# Design review: an antibody Fv against the Hyphomicrobiales head-to-tail stopper

The target was the head-to-tail stopper from Hyphomicrobiales.

Target sequence: MSAVPSAAAAQQRAYRRQFAKSGETVTFRRGTGPTGRNISVRARVTTFRADEIVGDIQQSDLKVVVLAEDVTFDPPFEKGDRILVHGRTMTIVGPPNDKTRRVGGVLIAYEFAVRG

Starting Fv, numbered sequentially along its heavy (H:) and light (L:) chains: VH: QVQLVESGGGVVHPGRSLRLSCAASGFTVSDFDMHWVRQAPGKGLEWVAVIWLDGVNKYYGDSVKGRFTISRDNSKNTLYLQMHSLRAEDTAVYYCAKRPQEKPRSSTEPDELYIEVWGQGTLVTVSS VL: QSVLTQPPSVSEAPRQRVTISCSGSSSNDFDNTLNWYQQLPGKAPKLLIYYVNKRASGVSDRFSGSKSGTSASLAISGLQSEDEADYYCAATDESLGQLVFGTGTKVTVL

In silico complex, binder last:
Amino acid sequence: MSAVPSAAAAQQRAYRRQFAKSGETVTFRRGTGPTGRNISVRARVTTFRADEIVGDIQQSDLKVVVLAEDVTFDPPFEKGDRILVHGRTMTIVGPPNDKTRRVGGVLIAYEFAVRG
Amino acid sequence: QVQLVESGGGVVHPGRSLRLSCAASGFTVSDFDMHWVRQAPGKGLEWVAVIWLDGVNKYYGDSVKGRFTISRDNSKNTLYLQMHSLRAEDTAVYYCAKRPQEKPRSSTEPDELYIEVWGQGTLVTVSS
Amino acid sequence: QSVLTQPPSVSEAPRQRVTISCSGSSSNDFDNTLNWYQQLPGKAPKLLIYYVNKRASGVSDRFSGSKSGTSASLAISGLQSEDEADYYCAATDESLGQLVFGTGTKVTVL
Repeated sequence: MSAVPSAAAAQQRAYRRQFAKSGETVTFRRGTGPTGRNISVRARVTTFRADEIVGDIQQSDLKVVVLAEDVTFDPPFEKGDRILVHGRTMTIVGPPNDKTRRVGGVLIAYEFAVRG
Repeated sequence: QVQLVESGGGVVHPGRSLRLSCAASGFTVSDFDMHWVRQAPGKGLEWVAVIWLDGVNKYYGDSVKGRFTISRDNSKNTLYLQMHSLRAEDTAVYYCAKRPQEKPRSSTEPDELYIEVWGQGTLVTVSS
Repeated sequence: QSVLTQPPSVSEAPRQRVTISCSGSSSNDFDNTLNWYQQLPGKAPKLLIYYVNKRASGVSDRFSGSKSGTSASLAISGLQSEDEADYYCAATDESLGQLVFGTGTKVTVL
């Protein structure tokens, strides 16, 4: 079987529809200077709840959820990566969460904090 | 349908200033990194400057750093190069240039790190 | 500041193959940022090859790119008179954070 399991595929389709309708465009940037890579994707951008403000996360940080299939960098995340959100270049705070948004062992989406 | 048209070139004396413009059509300049590249007569290409799509992050080649400023006006969809303290070695055709953004689902490879569209150029001559 | 070295010129008869070298250093990202531009006489440069070996839209399959270590190569097979142009490699210099063009190679069809 080379296909994504049906439950994971269904969840991927649901996320794609949600982000297309109600998401917003964010741009991943890797590299510095004139030739950094830019990938524009649909993402969900929200604030953190009070119970989510732990460790390095601050109340003013934004929470970004992005489809794993849309993060085409290798490695997917790296020190120095930036995110353009609401016209501003922001930095990623702490390690992206690749553990909780899974179905049948397939990663559906990343979740991470950004600070600008 | 994407087009870049440079203007503002001319003949100036050393030490003077000049502002180049690049009018863009068929796309929105604030969606892309925009570059200036120059070519002295009979010479090769030299990268001059970039402005990131955020309009804040700007980088310059060593030969122009401190003298040139890249900027843009989003309401006019126009890129600028402000040149101060011009020298004879700044004599060149100046090209405005655009690079693409990567599309996440049209390719699995992050392969769009090139200059996609070039203008026709505007000649700057710095002479006594 | 050009750190990518190309031969100043290469020549070959029609329908033959010509190869243009591009020599860089370990600071150049040839894996991700190696591109080739064609400049016809009196014209602006035009993208020819990107990401080492991918042809831009409308570019003949007579053009091919490759790399090995800190060197890159552009090959033109079936050489035609309309291939007479200057050719530039380009890549980032990661240590400087700058875009760098090669010194340029003039192709002449004999």

All structures and outcomes were computed rather than measured, with each substitution judged from a prediction of the interface.

## Round 1

H:Pro110→Gly removed a CDR-H3 ring that rested against target Arg37. The calculation was indifferent, and the parent sequence was kept. Glycine made no steady target contact, while H:Arg99 gained a hydrogen bond to the backbone of target Pro34. The proline's packing appeared dispensable.

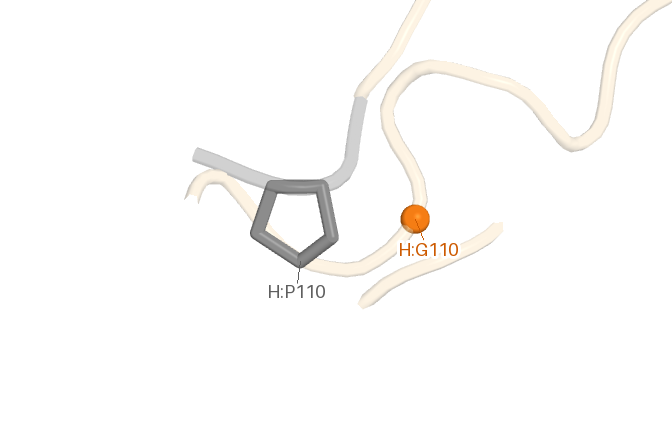
H:Pro110→Gly, with the old binder overlaid on the new pose: old side chains are gray, new ones orange and target residues blue, though none is near enough to appear here. In every panel, a dashed line is a polar contact in that particular model; some don't hold up in repeat predictions, and the text doesn't count them.

## Round 2

H:Pro110→Ala replaced the same proline beside target Arg37 with a methyl side chain. It was neither favored nor disfavored, so proline stayed. Alanine also lacked a steady contact, suggesting that the ring's rigidity mattered little.

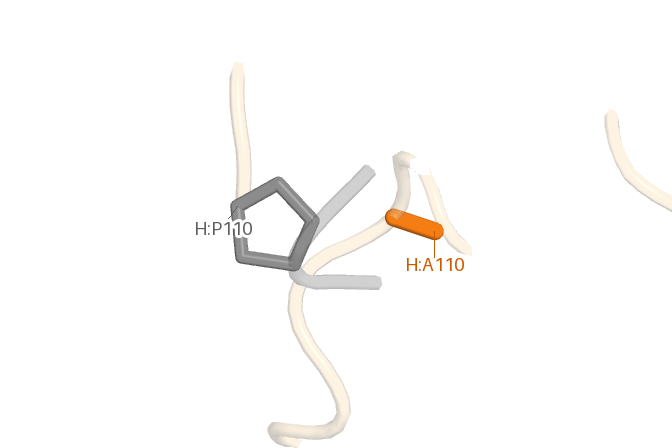
H:Pro110→Ala, with the old binder overlaid on the new pose and no target residue near enough to draw.

## Round 3

H:Pro110→Ser put a hydroxyl where proline met target Arg37. The calculation showed no real preference, leaving the parent sequence unchanged. Serine lay against Arg37, but H:Leu113 lost its contact with that residue and L:Leu99 lost target Pro34. The position seemed tolerant of small side chains.

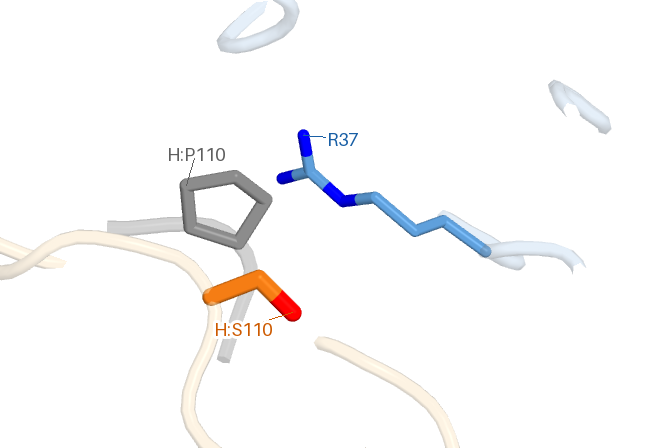
H:Pro110→Ser beside target Arg37.

## Round 4

L:Gly97→Glu added an acidic side chain in CDR-L3, where glycine only grazed target Gly33 and Pro34. The calculation favored it, and it entered the parent sequence.

Glutamate hydrogen-bonded to target Thr32. Elsewhere, H:Asp111 settled against target Arg37 and L:Thr92 against Pro34, while H:Gln101 lost its hydrogen bond to target Ser40. The gain probably came from reaching a polar partner inaccessible to glycine.

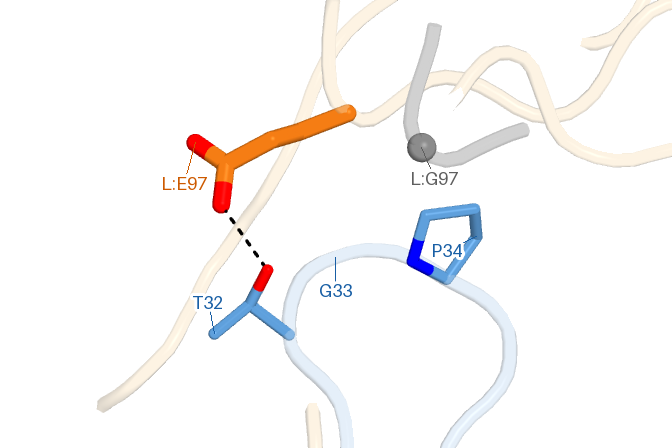
L:Gly97→Glu with target Thr32, Gly33 and Pro34.

## Round 5

H:Trp52→Tyr exchanged aromatics in CDR-H2, where tryptophan lay against target Arg29 and Thr32 and hydrogen-bonded to the Gly33 backbone. The substitution was disfavored and dropped.

Tyrosine kept the backbone bond, packed against Arg29 and Gly33, and added a hydrogen bond to Arg29, but no longer reached Thr32. The broader indole surface may have been worth more than the added bond.

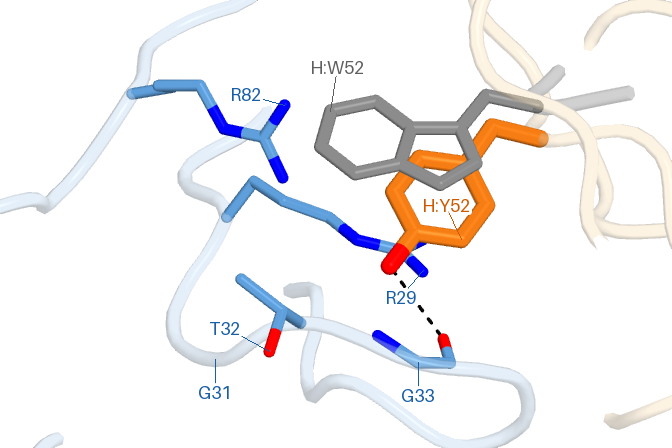
H:Trp52→Tyr among target Arg29, Gly31, Thr32, Gly33 and Arg82.

## Round 6

L:Leu99→Ile moved the branch point of a CDR-L3 side chain touching target Pro34. The result was about level with the parent sequence, which was retained. Isoleucine contacted both Pro34 and Thr35, so extra nonpolar contact here apparently offered little.

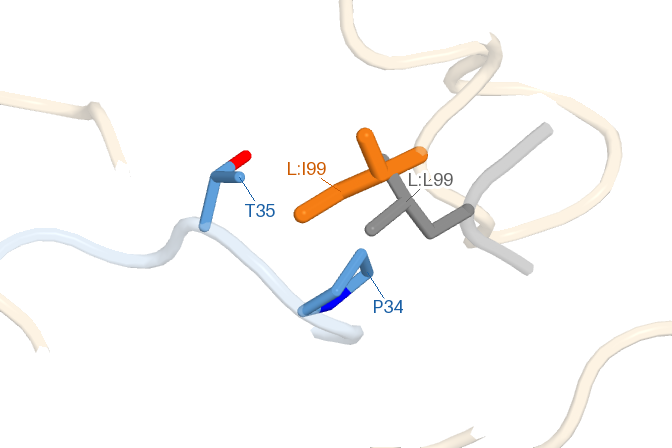
L:Leu99→Ile beside target Pro34 and Thr35.

## Round 7

H:Leu113→Tyr enlarged a CDR-H3 residue that leaned on target Arg37. The calculation strongly disfavored it, and leucine stayed. The variant could not be placed reliably on the target. Because the leucine contact had vanished harmlessly in round 3, crowding by the ring seemed a likelier cause than lost packing.

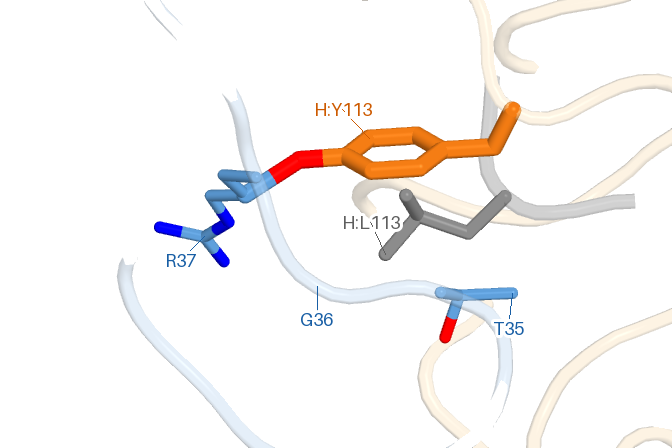
H:Leu113→Tyr with target Thr35, Gly36 and Arg37.

## Round 8

H:Asp33→Lys reversed the charge of the CDR-H1 residue that formed a salt bridge with target Arg29. This was heavily disfavored and discarded. No dependable model of the complex emerged, but replacing an attraction to arginine with repulsion was a plausible cause.

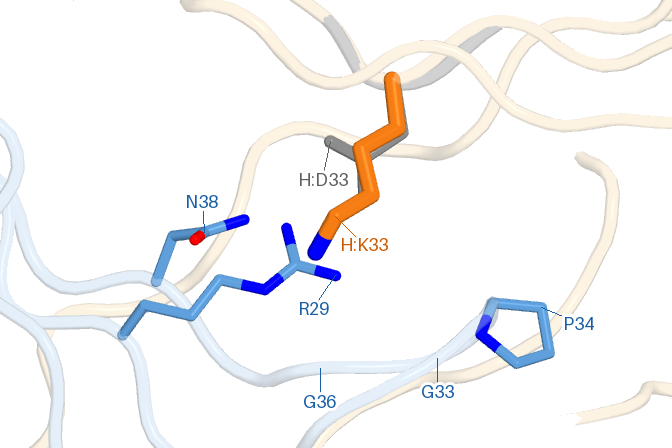
H:Asp33→Lys overlaid on the parent's pose, with target Arg29, Gly33, Pro34, Gly36 and Asn38.

## Round 9

H:Arg99→Asn shortened and neutralized a CDR-H3 residue that hydrogen-bonded to the backbone of target Gly36 while sitting near the like charge of Arg29. It was disfavored by a wide margin, so arginine remained.

The binder's placement was too uncertain to read contacts from. Arginine's reach, or its support of the CDR-H3 conformation, presumably outweighed any repulsion.

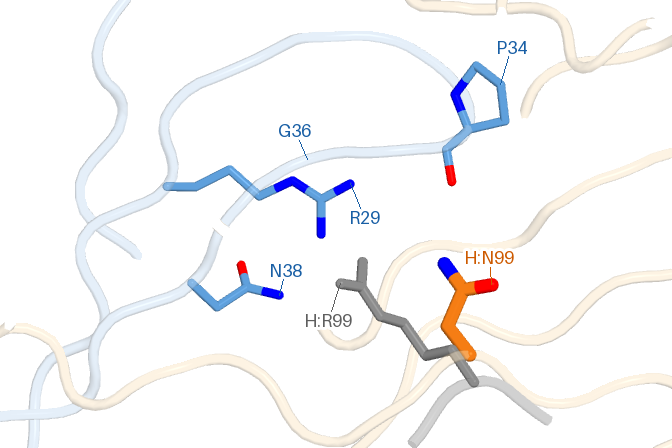
H:Arg99→Asn overlaid on the parent's pose, with target Arg29, Pro34, Gly36 and Asn38.

## Round 10

H:Leu113→Ser and L:Glu97→Thr came together. The leucine had packed against target Arg37, and the glutamate had hydrogen-bonded to target Thr32. The calculation disfavored the pair, and neither was kept.

Serine touched target Thr35 instead, while threonine merely brushed Gly33 and Pro34. Losing the Thr32 bond may have undone the gain of round 4, although the two effects could not be separated.

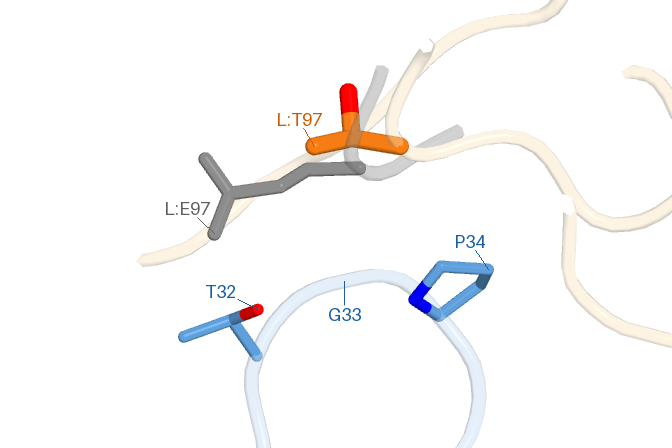
L:Glu97→Thr with target Thr32, Gly33 and Pro34.

## Round 11

H:Arg99→Gly was paired with L:Glu97→Asp, removing the side chain bonded to the target's Gly36 backbone and shortening the one bonded to Thr32. The combination was strongly disfavored, and the parent sequence stood.

The prediction settled on no trustworthy arrangement. Round 9 suggested that losing arginine could suffice, but the shorter acid was never tested alone.

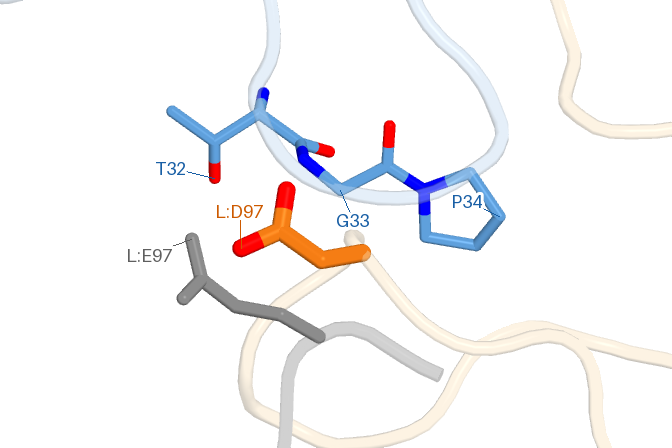
L:Glu97→Asp overlaid on the parent's pose, with target Thr32, Gly33 and Pro34.

## Round 12

H:Val50→Asn in CDR-H2 and L:Leu99→Arg in CDR-L3 replaced hydrophobic residues that both touched target Pro34. The calculation strongly favored the pair, and both joined the parent sequence.

Asparagine stayed against Pro34 and hydrogen-bonded to its backbone, while arginine packed against and hydrogen-bonded to target Thr35. The binder shifted, bringing H:Leu53 against target Thr27, H:Gln101 into a hydrogen bond with it, and H:Tyr59 onto Pro34. H:Arg99 left the vicinity of target Arg29 and lost its Gly36 bond, and H:Glu102 stopped packing against target Asn38.

Satisfying the target loop's polar groups and easing charge repulsion may both have helped. Neither substitution could be credited alone.

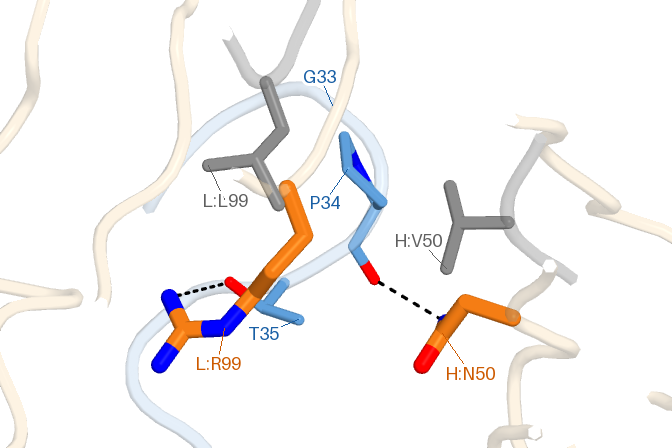
H:Val50→Asn and L:Leu99→Arg around target Gly33, Pro34 and Thr35.

## Round 13

H:Leu53→Tyr accompanied L:Thr92→Ile. The CDR-H2 leucine had rested on target Thr27 and Leu84, while the CDR-L3 threonine had touched target Pro34 and hydrogen-bonded to Thr35. This variant was sharply disfavored and set aside.

Without a reliable complex, contacts could not explain the result. Tyrosine may have been too bulky, isoleucine may have suffered for lacking a hydroxyl, or both.

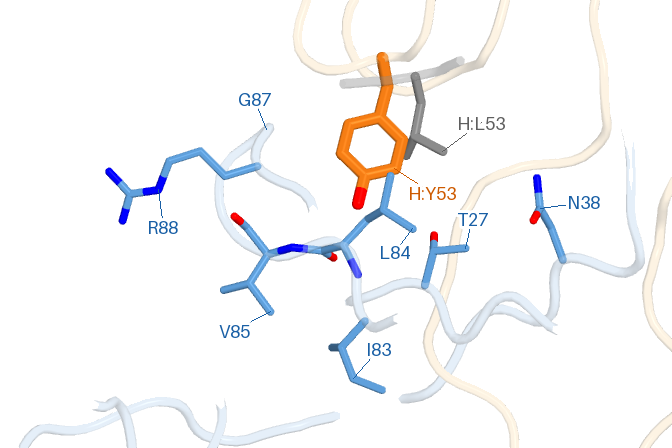
H:Leu53→Tyr overlaid on the parent's pose, with target residues including Thr27, Asn38 and Leu84.

## Round 14

L:Thr92→Asp placed a carboxylate where threonine met target Pro34 and bonded to Thr35. Favored by the calculation, it was carried into the parent sequence.

Aspartate lay along target Gly33, Pro34 and Thr35, hydrogen-bonding to the Thr35 side chain and the backbone of Thr35 and Gly36. In CDR-H3, H:Gln101 gained a bond to the target's Ser40 backbone, H:Glu102 bonded to Thr72, and H:Pro104 met Ile39. Lost in exchange were the packing of H:Asn50 on Pro34 and the bonds from H:Trp52 to the Gly33 backbone and from H:Asp54 to target Thr89.

A carboxylate can accept hydrogen bonds from neighboring backbone amides and a hydroxyl at once, which likely suited this loop.

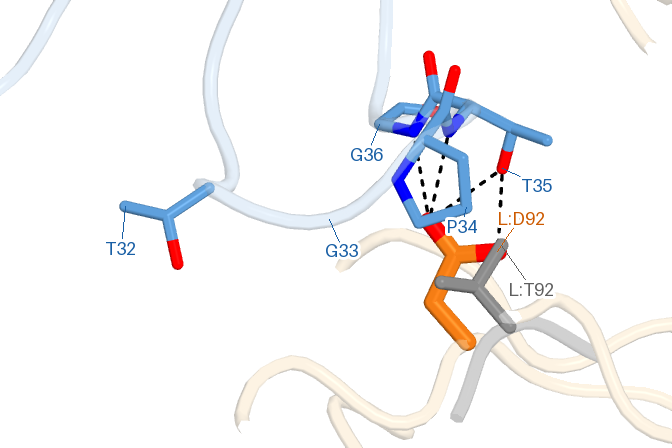
L:Thr92→Asp beside target Thr32 through Gly36.

## Round 15

H:Arg105→Tyr altered a CDR-H3 residue that packed against target Glu69 and Thr72, hydrogen-bonded to the Glu69 backbone, and bonded through its own backbone to Asp70. The calculation favored neither version, so arginine was retained.

Tyrosine preserved only the Glu69 packing and the Asp70 bond, suggesting that the arginine-specific contacts contributed little.

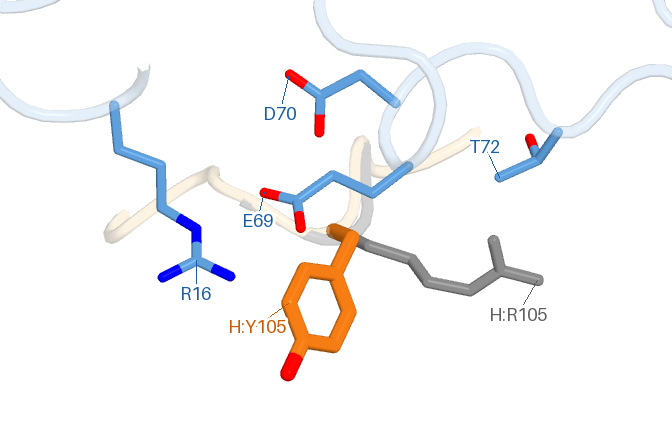
H:Arg105→Tyr with target Arg16, Glu69, Asp70 and Thr72.

## The resulting design

The best design came from round 14 and carried H:Val50→Asn, L:Thr92→Asp, L:Gly97→Glu and L:Leu99→Arg. The calculation strongly favored it over the start, and its interface was predicted with confidence.

Final sequence: VH: QVQLVESGGGVVHPGRSLRLSCAASGFTVSDFDMHWVRQAPGKGLEWVANIWLDGVNKYYGDSVKGRFTISRDNSKNTLYLQMHSLRAEDTAVYYCAKRPQEKPRSSTEPDELYIEVWGQGTLVTVSS VL: QSVLTQPPSVSEAPRQRVTISCSGSSSNDFDNTLNWYQQLPGKAPKLLIYYVNKRASGVSDRFSGSKSGTSASLAISGLQSEDEADYYCAADDESLEQRVFGTGTKVTVL

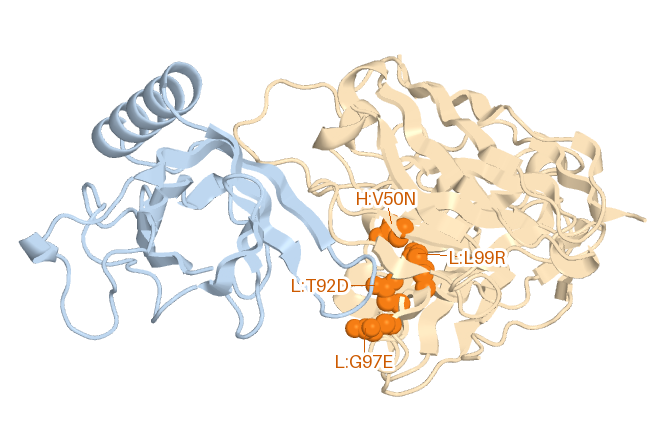
The final complex, with the target pale blue, the binder pale orange and side chains differing from the start as orange spheres.

## What the predictions favored

The predictions chiefly favored polar partners for the target's Thr32–Gly36 loop: a short acid at L:Asp92 for the backbone and Thr35, and the pairing of H:Asn50 with L:Arg99 for the Pro34 backbone and Thr35. L:Glu97 was favored when introduced, although L:Glu94 held the Thr32 contact in the final model. Aromatics supplied packing, with H:Trp47 and H:Tyr59 against Pro34 and H:Trp52 against target Arg29.

Acids met the target's arginines, H:Asp33 pairing with Arg29 and H:Glu102 with Arg37, though the glutamate was never varied. The long side chain of H:Arg99, which ended up bonded to target Thr35, was also preferred. By contrast, H:Pro110 tolerated small replacements and H:Arg105 tolerated tyrosine.

The calculations argued against a positive charge at H:Asp33, shortening H:Arg99, and tyrosine in place of H:Trp52 or H:Leu113. The evidence against enlarging H:Leu53, making light-chain position 92 hydrophobic, or shortening H:Leu113 or L:Glu97 was less direct, because each came only from a paired substitution.